The binder covers two adjoining patches on a bacterial DUF2007 domain-containing protein: a largely helical face bearing leucine, methionine and phenylalanine side chains, and a loop near the C-terminus that presents a phenylalanine and a tryptophan. It is an 83-residue minibinder with three helices. All structures and binding outcomes described here are computed, and none comes from an experiment.

Target sequence: MKIYTATHPLEAHMLMQLLHQQGIACELRGEMLFALRGEIPMDSSSAPSLWLQKPEQQTAAQQIIREFLNPPPAECWQCPECGEHHEGQFSACWQCGFSQTTQ

Starting binder sequence: GGFSIAEEVAFGLRLINRMFSKYLDPEELRIIKRYFYFRFRRILRSRKADSAESRREVRRMVQEAIAEVIELVIYYLLSRYSQ

Structure prediction before any mutation:
Amino acid sequence: MKIYTATHPLEAHMLMQLLHQQGIACELRGEMLFALRGEIPMDSSSAPSLWLQKPEQQTAAQQIIREFLNPPPAECWQCPECGEHHEGQFSACWQCGFSQTTQ
Amino acid sequence: GGFSIAEEVAFGLRLINRMFSKYLDPEELRIIKRYFYFRFRRILRSRKADSAESRREVRRMVQEAIAEVIELVIYYLLSRYSQ
């Protein structure tokens, strides 16, 4: 059964990995249609989608997807060296290596 | 200083950025950050005792997540170029 339609193929792959880590049997469909990003319109018929193999896992799968899409609020910060935005639990810039040493 | 889990995740994202920045756009990088944030938060929530053994296990789990992301990104890029 289809449990998620992704807006990006990388998102679909990441969610599939998270579900598999929790023992949820699912498969990704439509991934080949996104190789030409920007050339194929995103809609429900062409978008990458996750399909649950075991219907009894639906509630657990939907909870994981919801948590991935809606993380709890966290203070953001902007790197003073390169301008990248980061969530507050990160203490170093992933772009340039600047570290928040005062925290 | 000692490594925090946040610093280890940031190190992993820096590695990913250095390896793939010419091939990934800002949206793709944001998706990767969301994955690390999710894994990182779940790793902390699954943490058992706050001991030296527990910290080594969390470090191993973070390194494993980094390797998983690298594999997934390579697979994604290969799939993109195979079209």
């Amino acid at each position: 059964m289809k449990i998620y339609t992704a807006t990006h193929p990388l998102e679909a792959h990441m969610l599939m990995q998270l579900l598999h880590q929790q023992g949820i049997a699912c498969e990704l469909r439509g991934e080949m249609l996104f190789a030409l990003r920007g050339e194929i319109p995103m809609d429900s018929s062409s978008a990458p989608s996750l399909w649950l193999q075991k219907p009894e896992q639906q509630t657990a799968a939907q909870q994981i997807i919801r948590e991935f899409l809606n993380p709890p609020p966290a203070e953001c910060w902007q790197c003073p060296e390169c301008g990248e935005h980061h969530e507050g639990q990160f203490s170093a810039c992933w772009q340039c290596g600047f570290s928040q040493t005062t925290q | 200083g000692g490594f925090s889990i946040a610093e280890e995740v940031a190190f992993g994202l820096r590695l990913i950025n250095r390896m793939f920045s010419k091939y990934l756009d800002p949206e793709e990088l944001r998706i990767i950050k969301r994955y690390f944030y999710f894994r990182f938060r779940r790793i902390l929530r699954s943490r058992k005792a706050d001991s030296a053994e527990s910290r080594r296990e969390v470090r191993r789990m973070v390194q494993e997540a980094i390797a998983e992301v690298i594999e997934l990104v390579i697979y994604y890029l290969l799939s993109r170029y195979s079209q």

At the outset, binder helix 1 lies along the target loop containing F90 and W94, helix 2 spans both patches, and helix 3 borders the helical face. Each mutant is made from, and compared with, the template, meaning the best design up to that point. All edits are to the binder.

Mutant 1 combines L29G, R41F and R42S in helix 2, and computed binding drops sharply. In the template, binder R41 rests against target P72, R42 pairs with target E67, and L29 has no lasting partner. The mutant cannot be placed reliably on the target, so its contacts are unknown. Both the loss of positive charge and a helix-weakening glycine are possible causes.

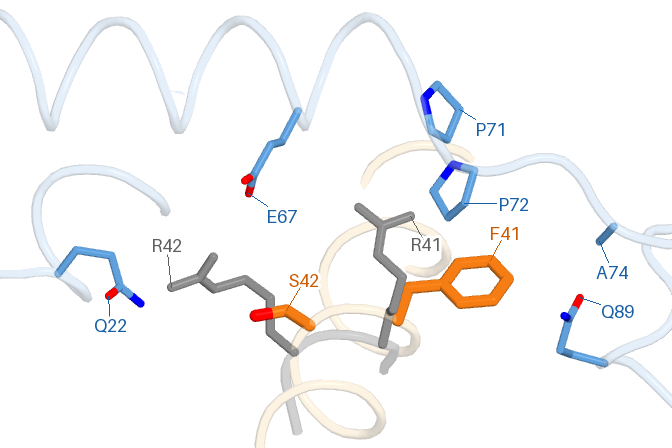
R41F and R42S near target E67, P71 and P72, with old side chains in gray, new ones in orange and target residues in blue. In every panel, a dashed line is a polar contact in that particular model; a bond that most other predictions lack is treated as absent in the text.

Mutant 2 carries I31L in helix 2 and is predicted to improve binding. The isoleucine touches target H8, L10 and E11; leucine keeps these neighbors and also reaches M14. Branching one carbon farther from the backbone probably lets it fit this partly nonpolar patch better. Binder Y35 and F40 also gain contact with target F68 and F90, respectively. This mutant becomes the template.

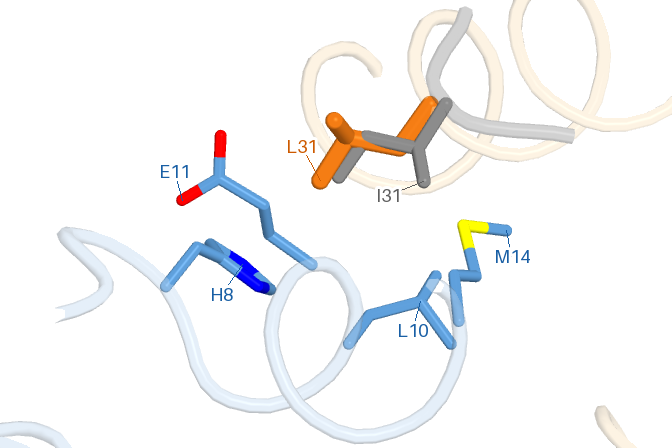
I31L with target H8, L10, E11 and M14.

In mutant 3, E28F in helix 2 is expected to reduce affinity greatly. The glutamate lies against target H8 and L10, whereas the phenylalanine only grazes L10. The binder settles into a different position, and its Y35 loses target F68. A rigid ring seems a poor substitute for a flexible polar side chain here. The template is unchanged.

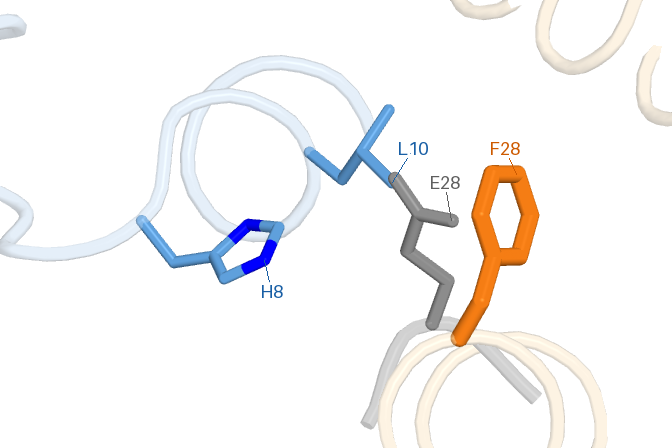
E28F beside target H8 and L10.

Mutant 4 brings together N17Y in helix 1 with R39Q and R42M in helix 2, and comes out far ahead in the prediction. Like the asparagine, binder Y17 touches target W94 and hydrogen-bonds to Q95, but it also lies against Q95, as suits a broad ring with a polar tip. Binder R14 gains hydrogen bonds to the backbone of target W94 and Q95, and binder L29 meets W94.

The helix 2 edits give up contacts. Binder Q39 merely brushes target L18 and Q21, losing the arginine's hydrogen bond to Q21, and M42 has no charge to pair with target E67. A closer grip on the loop plausibly explains the gain, although no single edit can be credited. All three enter the template.

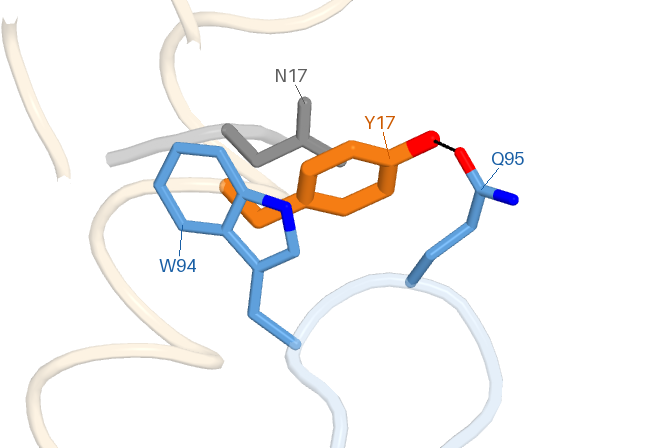
N17Y with target W94 and Q95.

With M42W in helix 2 and S54A and V69N in helix 3, mutant 5 shows a steep fall in computed binding. Binder position 42 trades a faint contact with target E67 for one with Q22, while positions 54 and 69 stay off the target. Binder R34 loses its hold on target L69, P71 and E87, which suggests an indirect disturbance. The edits are dropped.

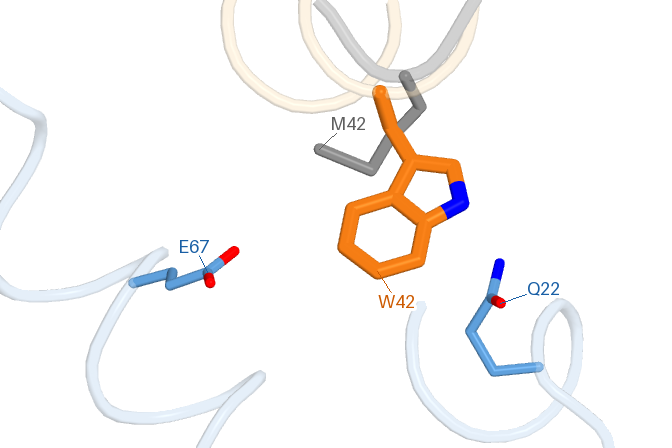
M42W near target Q22 and E67.

Mutant 6 has Y35L in helix 2, which is predicted to impair binding. Leucine meets the same target residues as tyrosine, M14, L18 and F68, but may fill the space among them less well than a ring. The neighboring binder R34 also comes away from target L69, P71 and E87. The template keeps its tyrosine.

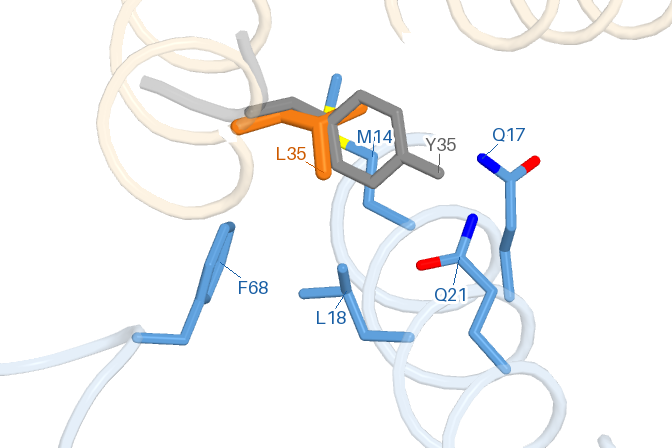
Y35L among target M14, Q17, L18, Q21 and F68.

Mutant 7, with I32L and R34N in helix 2 and Y76H in helix 3, falls far behind in the prediction. Binder L32 retains target M14 but not W94, and H76 stays on target L10. The largest change is at binder position 34: arginine lies along target F68 and P71, hydrogen-bonds to the L69 backbone and forms a salt bridge with E87, whereas asparagine hardly reaches F68. That loss is a likely contributor, and none of the edits is kept.

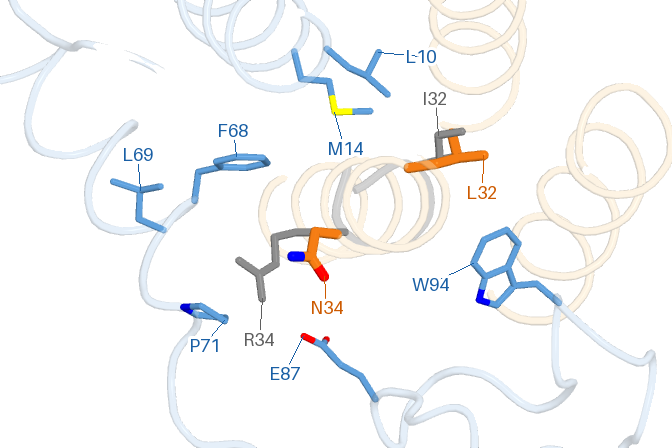
R34N and I32L with target M14, F68, L69, P71, E87 and W94.

For mutant 8, V69N alone in helix 3, computed binding goes down. Neither side chain makes a lasting contact with the target, yet binder L31, I32 and R34 lose contacts, while E28 and Y76 gain hydrogen bonds to target H8. Valine may help hold the binder's helices together in a way that polar asparagine cannot, and the edit could account for part of the fall in mutant 5. Valine stays.

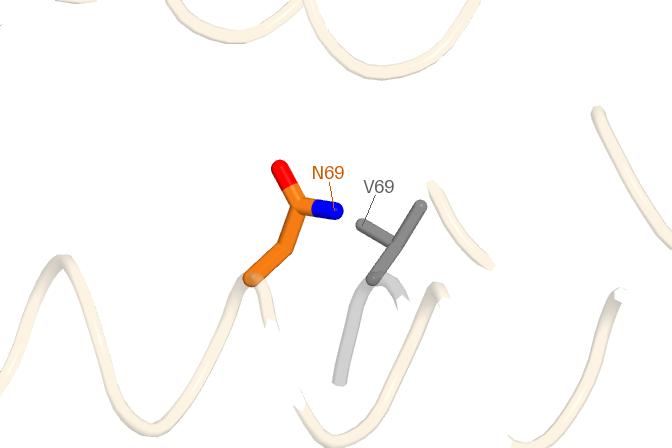
V69N, with no target residue close enough to be drawn.

Mutant 9 places L13A, E27M and S82T in helices 1, 2 and 3, respectively, and is expected to reduce affinity. Binder A13 still touches target W94, M27 still touches target H8, and position 82 remains off the interface. Binder R14, however, loses its backbone hydrogen bonds to target W94 and Q95. The smaller alanine may let the loop sit differently, but its effect is not isolated. The template stands.

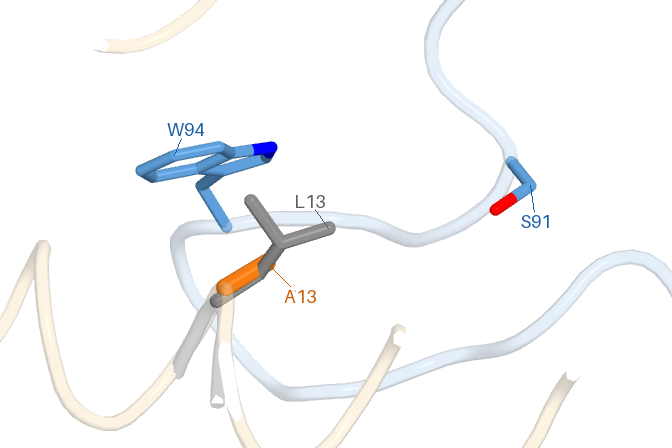
L13A beside target S91 and W94.

Mutant 10 carries R34N by itself, and computed binding goes down by a wide margin. The asparagine touches target F68 and hydrogen-bonds to its backbone, but gives up L69, P71 and the salt bridge to E87. The binder is displaced, pulling its L31 off target L10 and M14. Arginine's reach and charge both appear to matter, and this edit alone could explain mutant 7. Arginine is retained.

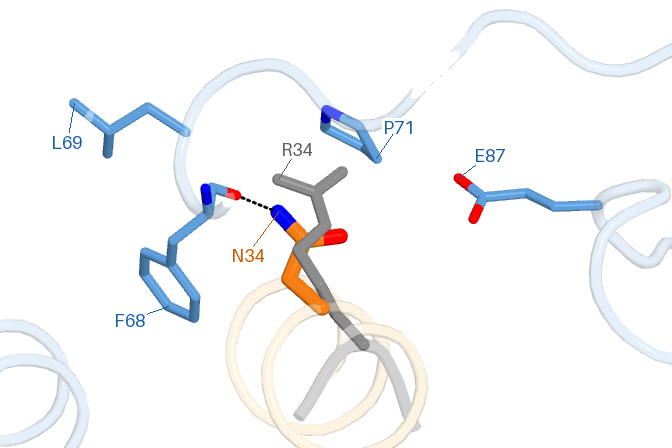
R34N with target F68, L69, P71 and E87.

In mutant 11, R14M and Y17N in helix 1 and Q83E at the C-terminus are predicted to impair binding severely. Methionine cannot reproduce the hydrogen bonds from binder R14 to the target W94 and Q95 backbone, and only skims G97. Binder N17 keeps target W94 but loses Q95, and E83 leaves target A35. The binder also moves on the target. A loosened hold on the loop is the likely reason, and the set is discarded.

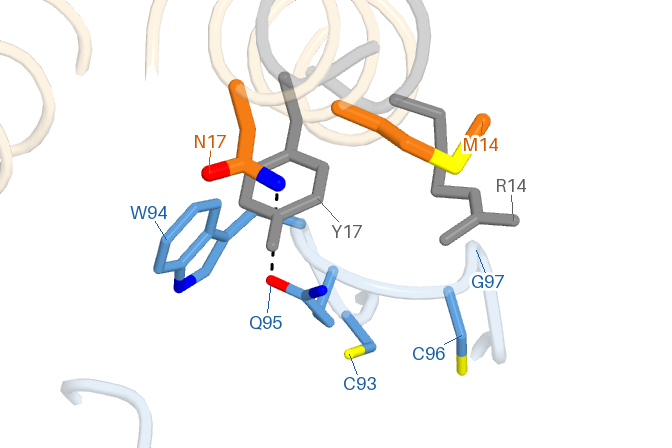
R14M and Y17N along the target loop from C93 to G97, including W94 and Q95.

Mutant 12 substitutes K33R in helix 2 and comes out behind in the prediction. Arginine preserves the lysine's salt bridge to target E84 and its contact with W94, but not its hydrogen bond to the H85 backbone. Binder Y17 also loses target Q95. Since the charge is the same, the compact tip of lysine probably fits this site better, and it remains in the template.

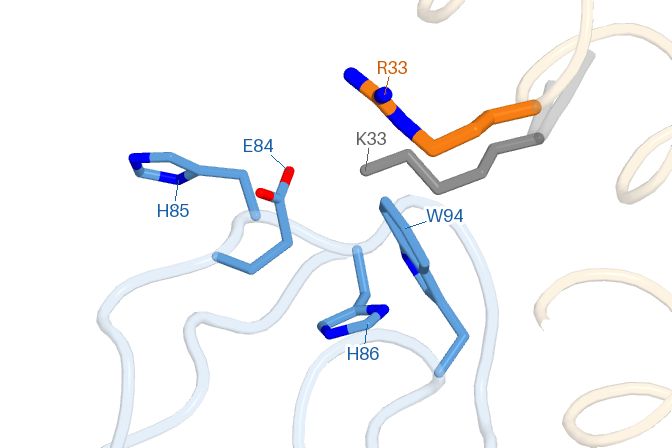
K33R with target E84, H85, H86 and W94.

Mutant 13 has M42W alone, and computed binding is essentially unchanged. Methionine makes only glancing contact with target E67, and tryptophan leans on target Q22 instead. This position appears to have room for bulk without profiting from it, so the fall in mutant 5 more likely stems from the other edits or their combination. The template keeps methionine.

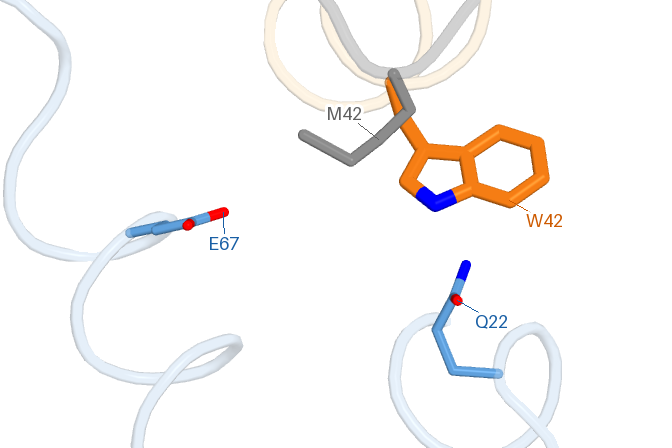
M42W between target Q22 and E67.

Mutant 14 joins L31W and R45K in helix 2 to S82D in helix 3, and is expected to reduce affinity substantially. Binder W31 keeps target E11 but exchanges H8, L10 and M14 for F68 and L69, suggesting that it is too large for the leucine's site. The shorter K45 loses the arginine's salt bridge to target E67, and D82 has no regular partner. The individual effects cannot be separated, and the template is unchanged.

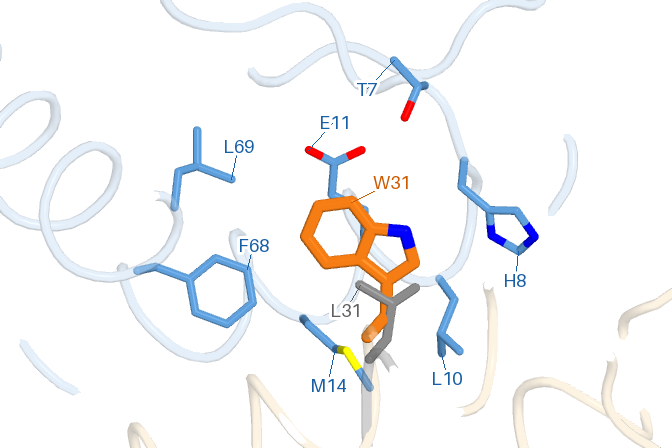
L31W amid target H8, L10, E11, M14, F68 and L69.

With L13M and S21A in helix 1 and K33R in helix 2, mutant 15 is predicted to impair binding. Binder M13 touches target W94 as leucine does, and position 21 stays clear of the target. Binder R33 again lacks the hydrogen bond to target H85, and here also the salt bridge to E84. K33R may be enough to explain the decline, given mutant 12. No edit is carried forward.

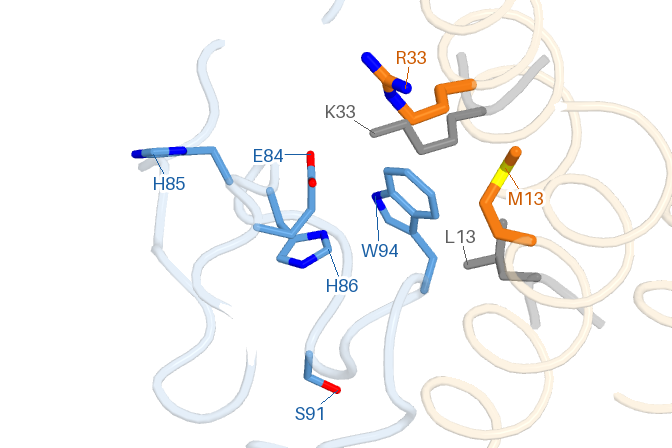
K33R and L13M with target E84, H85, H86, S91 and W94.

Mutant 16 introduces F40R in helix 2, and computed binding goes down markedly. The phenylalanine sits against target F90, while the arginine finds no stable partner. Farther away, binder L31 loses target L10 and M14. An aromatic pairing evidently suits this spot better than a flexible charged chain, and the ring may also support the binder's own fold. Phenylalanine stays.

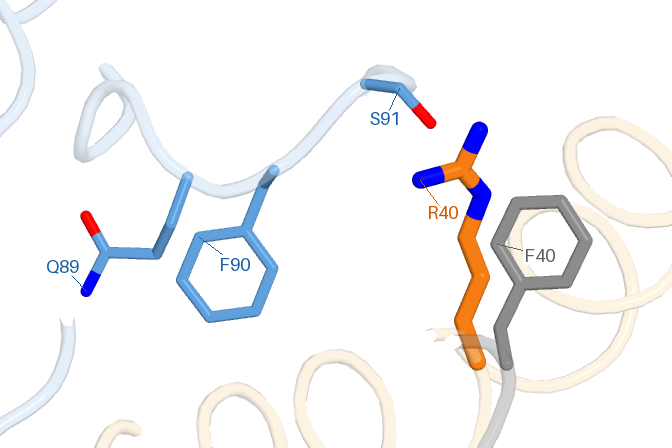
F40R near target Q89, F90 and S91.

Mutant 17 combines L13F in helix 1 with E68L and Y76F in helix 3, and comes out far behind in the prediction. Binder F13 still meets target W94, L68 is as marginal to the interface as the glutamate, and F76 adds target H8 and P9 to its contact with L10. These local contacts do not explain the decline. Elsewhere, binder Y17 and K33 lose their hydrogen bonds to target Q95 and H85, hinting at a disturbed fit around W94. The edits are not adopted.

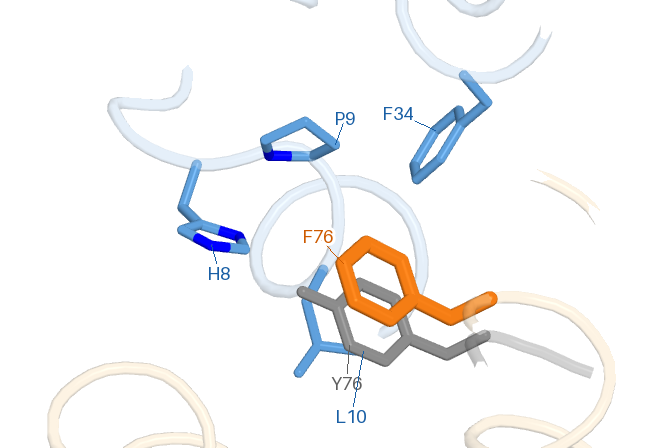
Y76F with target H8, P9, L10 and F34.

The best design overall is mutant 4, which carries N17Y, I31L, R39Q and R42M. Its predicted binding is far better than that of the starting design, and its interface is modelled with confidence.

Final binder sequence: GGFSIAEEVAFGLRLIYRMFSKYLDPEELRLIKRYFYFQFRMILRSRKADSAESRREVRRMVQEAIAEVIELVIYYLLSRYSQ

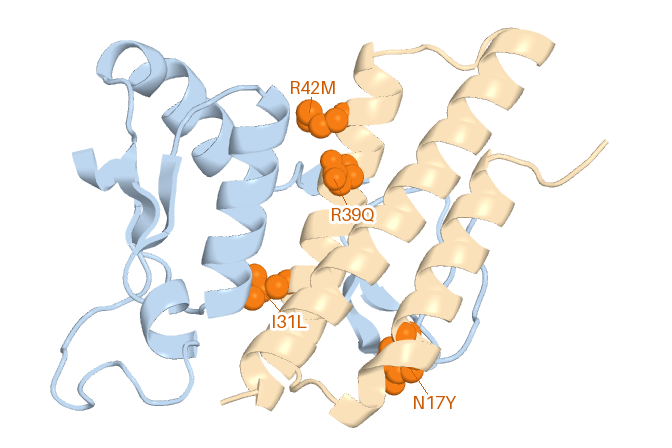
The final complex, with the target in pale blue, the binder in pale orange and side chains that differ from the start as orange spheres.

The predictions favor a binder that holds both target patches at once. On the helical face, they favor leucine at binder position 31 against target L10 and M14, tyrosine at 35 against M14, L18 and F68, and glutamate over phenylalanine at 28. At the loop, they favor phenylalanine at binder position 40 against target F90. The best design also surrounds target W94 with binder L13, R14 and Y17, though these positions were only changed alongside others.

Among the charged residues, the predictions favor arginine at binder position 34, reaching target E87 and the L69 backbone, and lysine at 33, reaching target E84 and the H85 backbone. Binder R41 and R45 pair with target E75 and E67, but neither was tested alone. Position 42 accepts methionine or tryptophan about equally.

The changes to avoid, on these predictions, are shortening binder R34, exchanging K33 for arginine, replacing the rings at 35 and 40 with leucine or arginine, respectively, and placing a bulky ring at 28 or probably at 31. Binder position 69 is also better left nonpolar, even though it lies away from the target.